# Antibody mutations at the surface of a DUF2442 protein

The target was a bacterial DUF2442 domain-containing protein: MLRPTAISVTVQKDYTLKVIFNNGETKIFDVKPYIKGSWYSRLKDFSYFSLAKADGFTVIWPDGQDICPDELYYNSVPV

The starting antibody Fv, numbered sequentially along its heavy (H:) and light (L:) chains, was: VH: QVQLVQSGAEVKKPGASVKVSCKAFGYYFLYYYIHWVRQAPGQGLEWVGWIGPYSGRTNYAQKFQGRVTMTRDTSISTAYMELSRLRSDDTAVYYCARGRPPFSELDIWGQGTMVTVSS VL: DIQMTQSPSSVSASVGDRVTIACRASESIEDELNWYQQRPGKAPQLLIYAASSLKSGVPSRFSGSGSGTDFTLTINSLQPEDFATYYCQQYYDQSPTFGGGTKLEIK

Predicted structure:
């Protein structure tokens, strides 16, 4: 069985994501440690960061930045 | 155990194509990118490209643009690299390795596939 | 592409020695650098990620340091199993590149 996948996301001003997973859990994921390198540093712009969407598998941004589902689920904390 | 198992050695003539497979075991294939890295005899490591197995998105080193195609079959957890218009300096061991976005730390490597291009 | 230059290309050392291997990037890559060990006839294995973080199971005699453009891998108290080739690799952009390698040989 695949691990839980993201079905919706709410962006928060402190660069965290409130993620609802397909198993019914809601967890808070801190994106700040992942905003590194030339590709992911684009997330530093909050206007861009706020365009995050859940695609039913993970969280993605318009230019194609994504996060491994294991990172998203296991490195987030329950609300 | 987490491992990547590659197809066997290939001998090709110049101008031909080769397709190498990389089958994943022991982890969720869709979650991790597959990178391809080659090593000519006695030489260093050279990155060829990566594929994201969920989306099918690819990124190729500029040197290989137009000659390399990376694909996958998610139903059998297998990634493929096809290199066309082969020349003798494509002779190398081709490795697949997994990495997790947003990182490219390659923590699990296949055993390598020797591709020899000779007339 | 970001070019990675390793030095030296080879080094001879004895068991128990301290060895330092350098890697330089053509532009700043912050701390986005990995180190790999490759024993003869084997696939590479990850040693260090994010410039200085030791992969689980790697002996503490290995350490990495640096940021920006200049990075080092240090092996303290060299062991027989450490005679191998070492590669640095950047992942600052989505097109990783490797250094040319440093072959560590027994003196």
């Amino acid at each position: 069985m695949l691990r839980p996948t993201a079905i919706s996301v709410t962006v928060q001003k402190d660069y965290t994501l409130k993620v609802i997973f397909n198993n019914g859990e809601t967890k808070i994921f801190d994106v700040k440690p992942y905003i590194k390198g030339s590709w992911y540093s684009r997330l530093k712009d909050f206007s861009y960061f706020s365009l995050a969407k859940a695609d039913g598998f993970t969280v993605i941004w318009p230019d194609g930045q994504d996060i491994c589902p294991d990172e998203l689920y296991y490195n987030s904390v329950p609300v | 155990q987490v491992q990547l198992v590659q197809s066997g050695a290939e001998v090709k003539k110049p101008g031909a194509s080769v397709k190498v497979s990389c089958k994943a075991f022991g982890y969720y294939f869709l979650y991790y990118y597959i990178h391809w890295v080659r090593q000519a005899p006695g030489q260093g490591l050279e990155w060829v490209g990566w594929i994201g197995p969920y989306s099918g998105r690819t990124n190729y080193a500029q040197k290989f643009q137009g000659r390399v195609t990376m694909t996958r079959d998610t139903s059998i957890s297998t990634a493929y690299m096809e290199l066309s218009r082969l020349r003798s300096d494509d002779t190398a061991v081709y490795y697949c390795a997994r990495g997790r976005p947003p990182f490219s730390e390659l923590d699990i490597w296949g055993q390598g596939t020797m591709v020899t291009v000779s007339s | 592409d970001i070019q990675m230059t390793q030095s030296p290309s080879s080094v001879s050392a004895s068991v128990g020695d301290r060895v330092t291997i350098a890697c330089r990037a053509s532009e700043s890559i912050e701390d986005e650098l990995n180190w790999y060990q490759q024993r003869p006839g084997k696939a590479p294995q990850l040693l260090i990620y994010a410039a200085s973080s030791l992969k689980s199971g790697v002996p503490s005699r290995f350490s990495g340091s640096g940021s920006g453009t200049d990075f080092t891998l240090t092996i303290n108290s060299l062991q027989p199993e450490d005679f191998a080739t070492y590669y640095c690799q950047q992942y600052y952009d989505q097109s990783p590149t490797f250094g040319g390698g440093t072959k560590l040989e027994i003196k």

All structures and binding outcomes here came from computation, not from measurement.

## Mutant 1

Benchmarked against the starting design, the H:Y28D, H:Y54I, L:E32H mutant ranked lower for predicted binding. H:Tyr28 had rested against the target's Leu2 and Arg3 (target residues carry no prefix), H:Tyr54 had touched Phe57, and L:Glu32 had formed a salt bridge with Lys36. The mutant could not be placed reliably, so its contacts remained unknown.

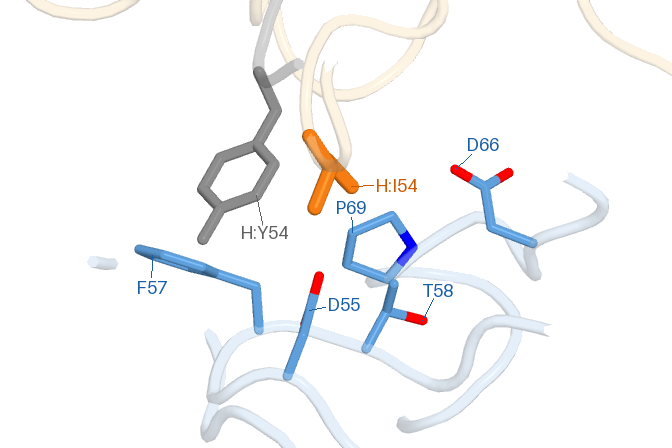
H:Y54I is shown near Asp55 and Phe57, with the old side chain gray, the new one orange and target residues blue. Each close-up shows one of several predicted models, with close polar atoms joined by dashes; some don't hold up in repeat predictions, and the text doesn't count them.

## Mutant 2

With H:Y28F, H:L30I and H:Y32K, the binder's affinity was predicted to fall. H:Leu30 had contacted Phe57, while H:Tyr32 had lain against Cys68 and hydrogen-bonded to Asp70. Lysine could in principle pair with that aspartate, but no dependable complex emerged to show whether it did.

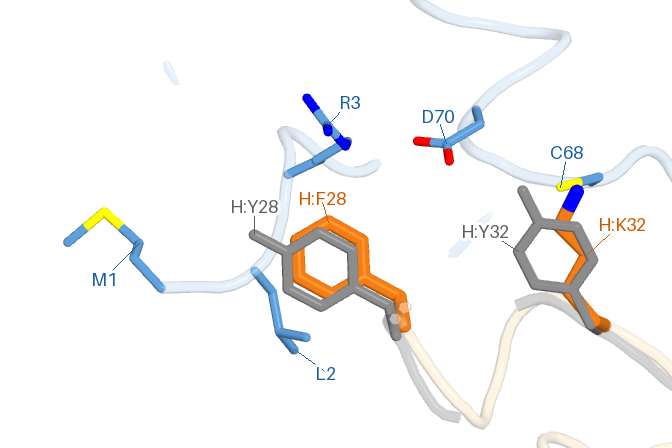
H:Y28F and H:Y32K are shown near Arg3, Cys68 and Asp70, with the mutant overlaid on the earlier design's pose.

## Mutant 3

When H:Y28N and H:Y54T were introduced, computed binding went down. Both exchanged a broad ring for a small polar group, possibly sacrificing the packing against Leu2, Arg3 and Phe57. The binding geometry was too uncertain to confirm this.

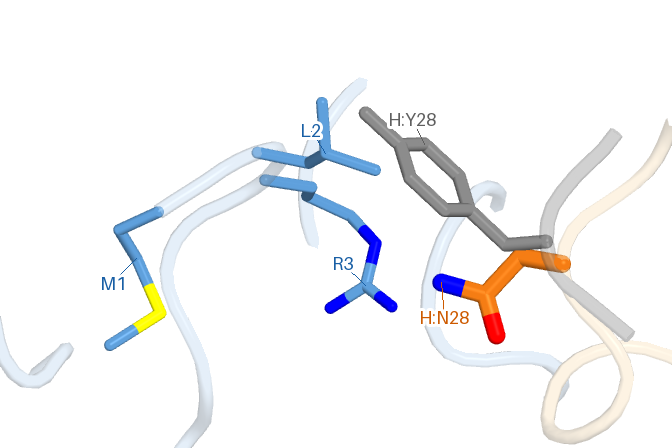
H:Y28N is shown beside Met1, Leu2 and Arg3.

## Mutant 4

The pair H:P101E and H:F103P left predicted affinity lower. H:Pro101 had met Cys68 through packing and a hydrogen bond between backbones, and H:Phe103 had leaned on Tyr34. Relocating a proline may have reshaped CDR-H3, although there was no trustworthy model to inspect.

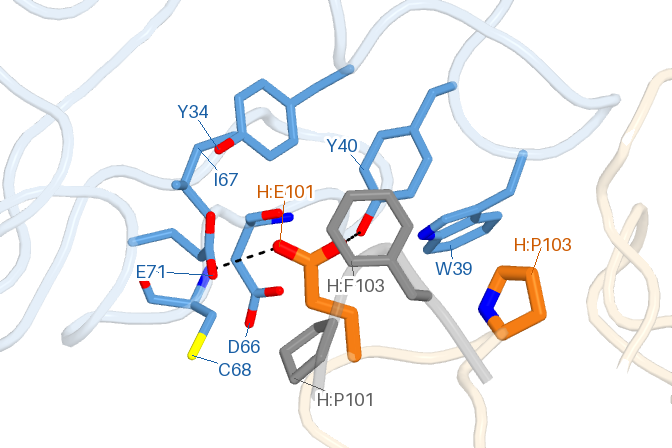
H:P101E and H:F103P are shown with Tyr34, Cys68 and Glu71.

## Mutant 5

Compared with the running best, still the starting design, H:Y28W with H:Y31L ranked lower for modelled binding. H:Tyr31 had touched Arg3, Phe57, Pro69 and Asp70 and hydrogen-bonded to the Arg3 backbone. Leucine lacks both ring and hydroxyl, a plausible cost, but the new interface was unresolved.

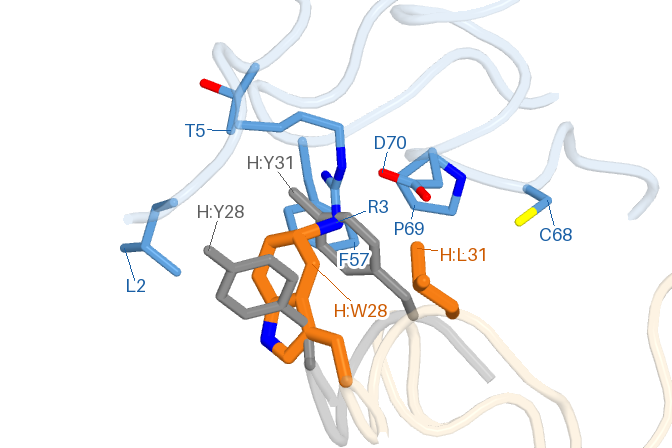
H:Y31L and H:Y28W are shown among Arg3, Phe57, Pro69 and Asp70.

## Mutant 6

Once the binder carried H:G52K and H:P101H, its predicted affinity rose sharply. In CDR-H2, H:Gly52 had made no consistent contact, whereas H:Lys52 formed a salt bridge with Asp66, against which H:Tyr33 now also packed. H:His101 traded proline's Cys68 contacts for packing against Tyr34 and Tyr40 and hydrogen bonds to Tyr40 and Glu71. H:Pro102 and H:Phe103 left Tyr34 for Trp39, and L:Tyr92 stopped packing against Ser38.

Giving two target carboxylates new partners probably helped, though neither mutation was tested alone. Both were carried forward in the new running best.

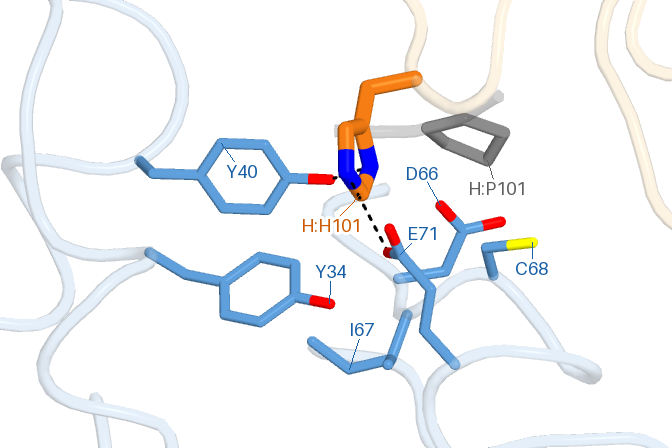
H:P101H is shown with Tyr34, Tyr40, Cys68 and Glu71.

## Mutant 7

With H:Y31Q, L:D31Y and L:Q94L, computed binding went down steeply. The mutations removed the H:Tyr31 ring, the charge that paired L:Asp31 with Lys36, and the glutamine that lay against Trp39. No reliable arrangement was found, and the loss could not be apportioned.

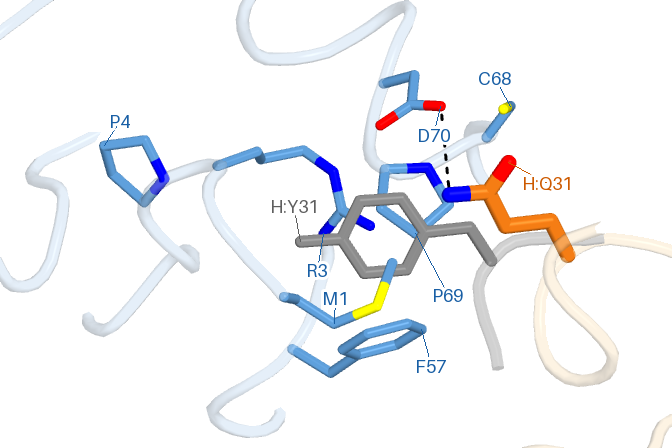
H:Y31Q is shown near Arg3, Phe57, Pro69 and Asp70.

## Mutant 8

Together, H:Y31N and H:Y54V left expected affinity far lower. H:Asn31 hydrogen-bonded to Arg3 and Asp70 and still touched Pro69 and Asp70, but no longer reached Phe57. H:Val54 kept its own Phe57 contact with a smaller side chain. Hydrogen bonds apparently could not replace two aromatic rings around that phenylalanine.

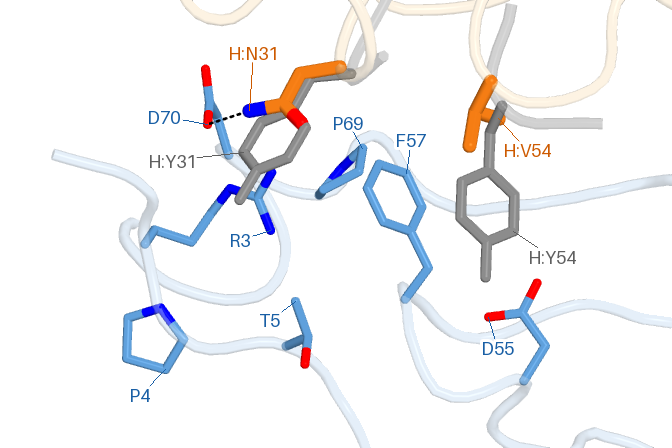
H:Y31N and H:Y54V are shown with Arg3, Phe57 and Asp70.

## Mutant 9

Set against the running best, H:Y31W with H:Y54M ranked far lower for predicted binding. Both tyrosines had contacted Phe57, and their replacements were also large and hydrophobic, suggesting that bulk alone was insufficient. The modelled complex was too doubtful to reveal new contacts.

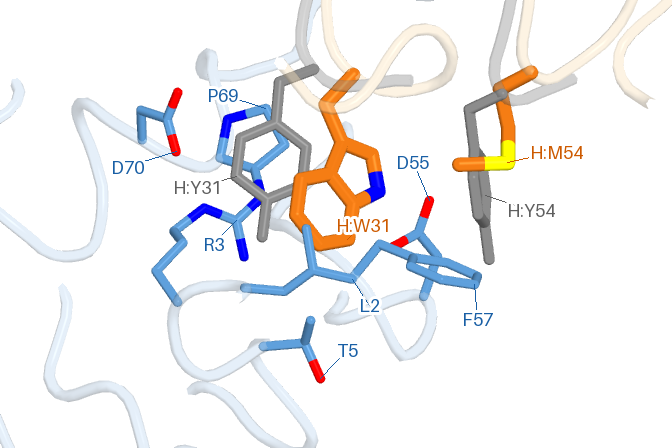
H:Y31W and H:Y54M are shown near Arg3, Phe57 and Pro69.

## Mutant 10

With H:R100K and H:H101R in CDR-H3, affinity was predicted to hold roughly steady. H:Lys100 preserved arginine's salt bridge to Glu71 and added contact with Cys68. H:Arg101 stayed against Tyr34 and Tyr40, replacing histidine's hydrogen bonds with a Glu71 salt bridge. The exchanges seemed broadly equivalent, and the running best was unchanged.

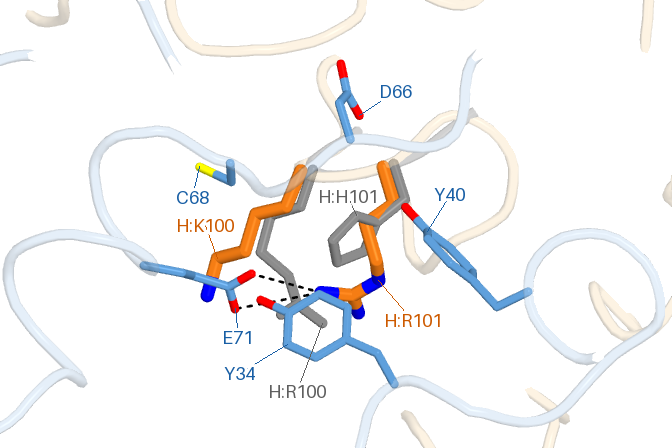
H:H101R and H:R100K are shown with Tyr34, Tyr40 and Glu71.

## Mutant 11

On introducing H:Y54F and H:R100Y, modelled binding went down. H:Phe54 still met Phe57, and H:Tyr100 still touched Glu71, but without a salt bridge. The missing charge pair was a likely cost, which a new hydrogen bond from H:Tyr28 to Arg3 apparently did not offset.

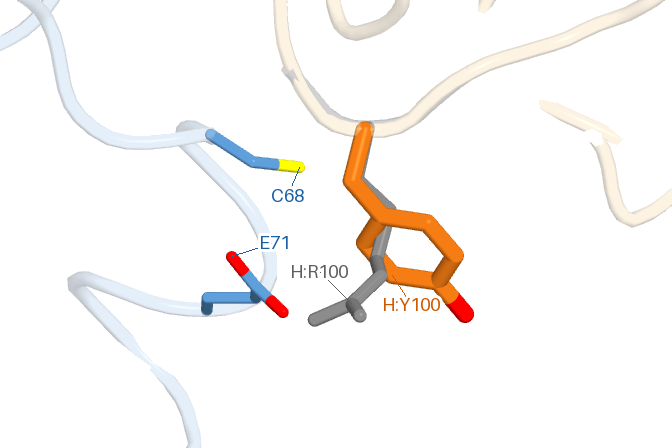
H:R100Y is shown beside Cys68 and Glu71.

## Mutant 12

The combination of H:S55Y and L:E32L left predicted affinity higher. H:Ser55 had lacked a stable partner, while H:Tyr55 hydrogen-bonded to Asp55 and rested on Ile60. In CDR-L1, L:Leu32 gave up the salt bridge but remained against Lys36, and L:Glu30 gained a hydrogen bond to the Gly37 backbone. Tyrosine's longer reach may have contributed by extending the interface. Both mutations entered the running best.

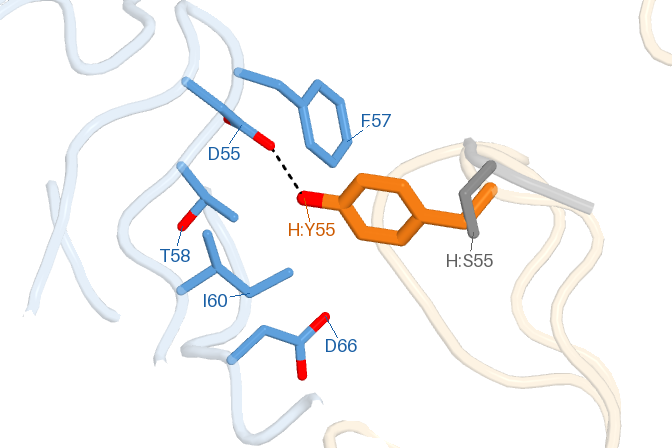
H:S55Y is shown with Asp55, Phe57 and Ile60.

## Mutant 13

Benchmarked against this running best, H:Y55E with H:R100D ranked far lower for computed binding. H:Glu55 lost the Asp55 and Ile60 contacts, and H:Asp100, though touching Cys68, put a negative charge beside Glu71. Packing of H:Tyr32 against Asp70 and H:Pro102 against Trp39 disappeared, while that of L:Tyr92 against Ser38 returned. Repulsion from the target's acidic residues was a reasonable explanation.

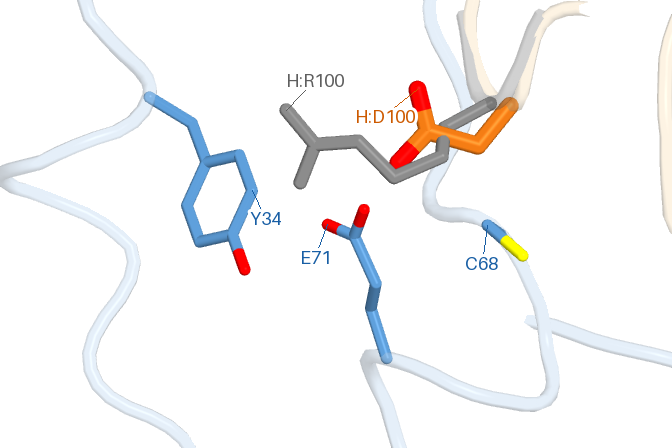
H:R100D is shown near Tyr34, Cys68 and Glu71.

## Mutant 14

When the binder carried H:Y28R and H:K52R, its expected affinity held about steady. H:Arg52 maintained the Asp66 salt bridge and, along with H:Tyr55, gained contact with Phe57, which H:Leu30 lost. H:Arg28 still touched Arg3, bringing like charges together, but no longer reached Leu2. Gains and losses may have cancelled, and neither mutation was kept.

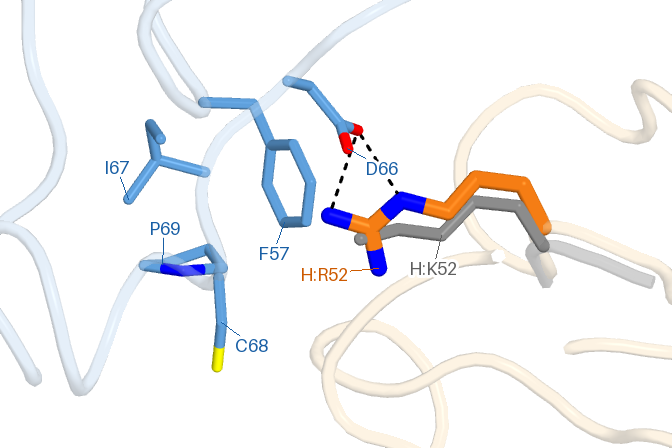
H:K52R is shown with Phe57 and Asp66.

## Mutant 15

With H:H101W and H:P102I, predicted binding went down. Histidine had lain against Tyr34 and Tyr40 and hydrogen-bonded to the latter, but H:Trp101 only grazed Tyr40. H:Ile102 retained proline's contacts with Trp39 and Tyr40, while H:Arg100 lost its packing against Glu71. The bulky indole perhaps fitted this site poorly.

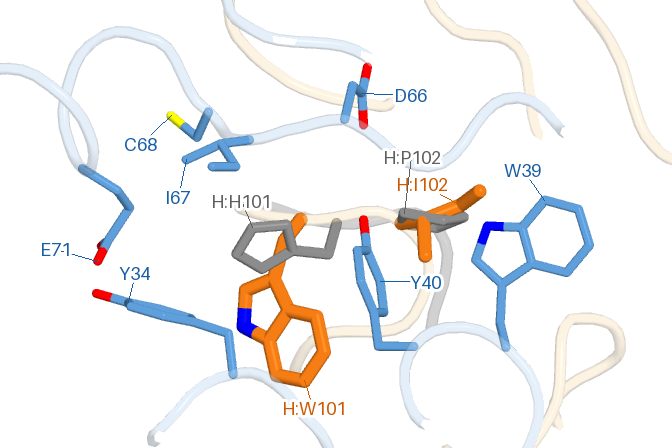
H:H101W and H:P102I are shown among Tyr34, Trp39 and Tyr40.

## Mutant 16

Taken together, H:R100K, L:D93S and L:P96L left modelled affinity higher. H:Lys100 kept the Glu71 salt bridge and added packing against Cys68. In CDR-L3, position 93 only brushed Ser38 and position 96 had no persistent contact, before or after. Since H:R100K had also appeared in the neutral mutant 10, the contacts did not clearly explain the gain. All three mutations were retained.

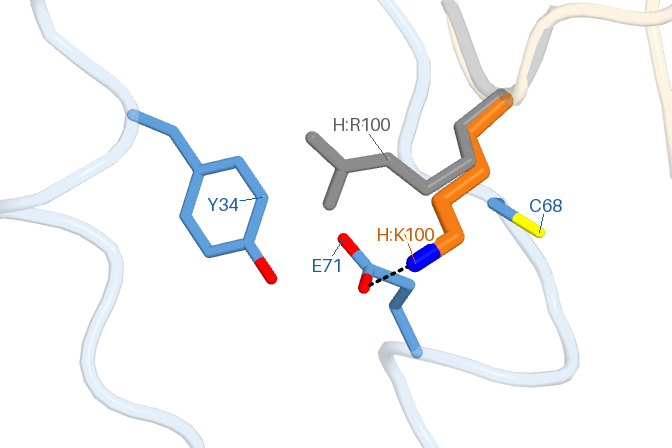
H:R100K is shown beside Tyr34, Cys68 and Glu71.

## What the target wanted from a binder

Mutant 16 was the best design overall, with a confidently modelled interface and predicted binding far above the start. It carried H:G52K, H:S55Y, H:R100K, H:P101H, L:E32L, L:D93S and L:P96L.

Its sequence was: VH: QVQLVQSGAEVKKPGASVKVSCKAFGYYFLYYYIHWVRQAPGQGLEWVGWIKPYYGRTNYAQKFQGRVTMTRDTSISTAYMELSRLRSDDTAVYYCARGKHPFSELDIWGQGTMVTVSS VL: DIQMTQSPSSVSASVGDRVTIACRASESIEDLLNWYQQRPGKAPQLLIYAASSLKSGVPSRFSGSGSGTDFTLTINSLQPEDFATYYCQQYYSQSLTFGGGTKLEIK

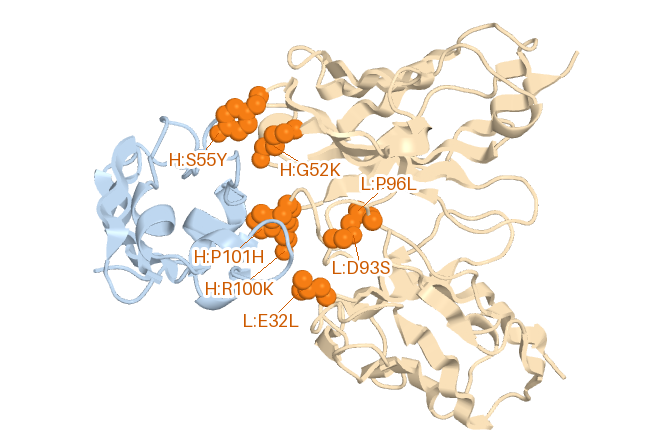
The final complex is shown with the target pale blue, the binder pale orange and side chains that differ from the start as orange spheres.

Because mutations always came in groups, preferences at single positions remained inferences. The predictions favored lysine or arginine at H:52 and H:100, opposite Asp66 and Glu71. They favored tyrosines at H:31 and H:54 around Phe57, and another at H:55 reaching Asp55 and Ile60. At H:101, histidine or arginine combined polar bonding with packing against Tyr34 and Tyr40.

In the final model, H:Tyr32 and H:Tyr33 also hydrogen-bonded to Asp70 and Asp66, while H:Pro102, H:Phe103 and L:Gln94 gathered against Trp39. L:Tyr92 held Ser38 through its backbone, and L:Asp31 paired with Lys36, beside which leucine was acceptable at L:32.

The predictions disfavored mutants that replaced H:Tyr31 or H:Tyr54, removed the positive charge at H:100, put tryptophan at H:101, or brought acidic side chains to H:55, H:100 or H:101, near the target's own carboxylates.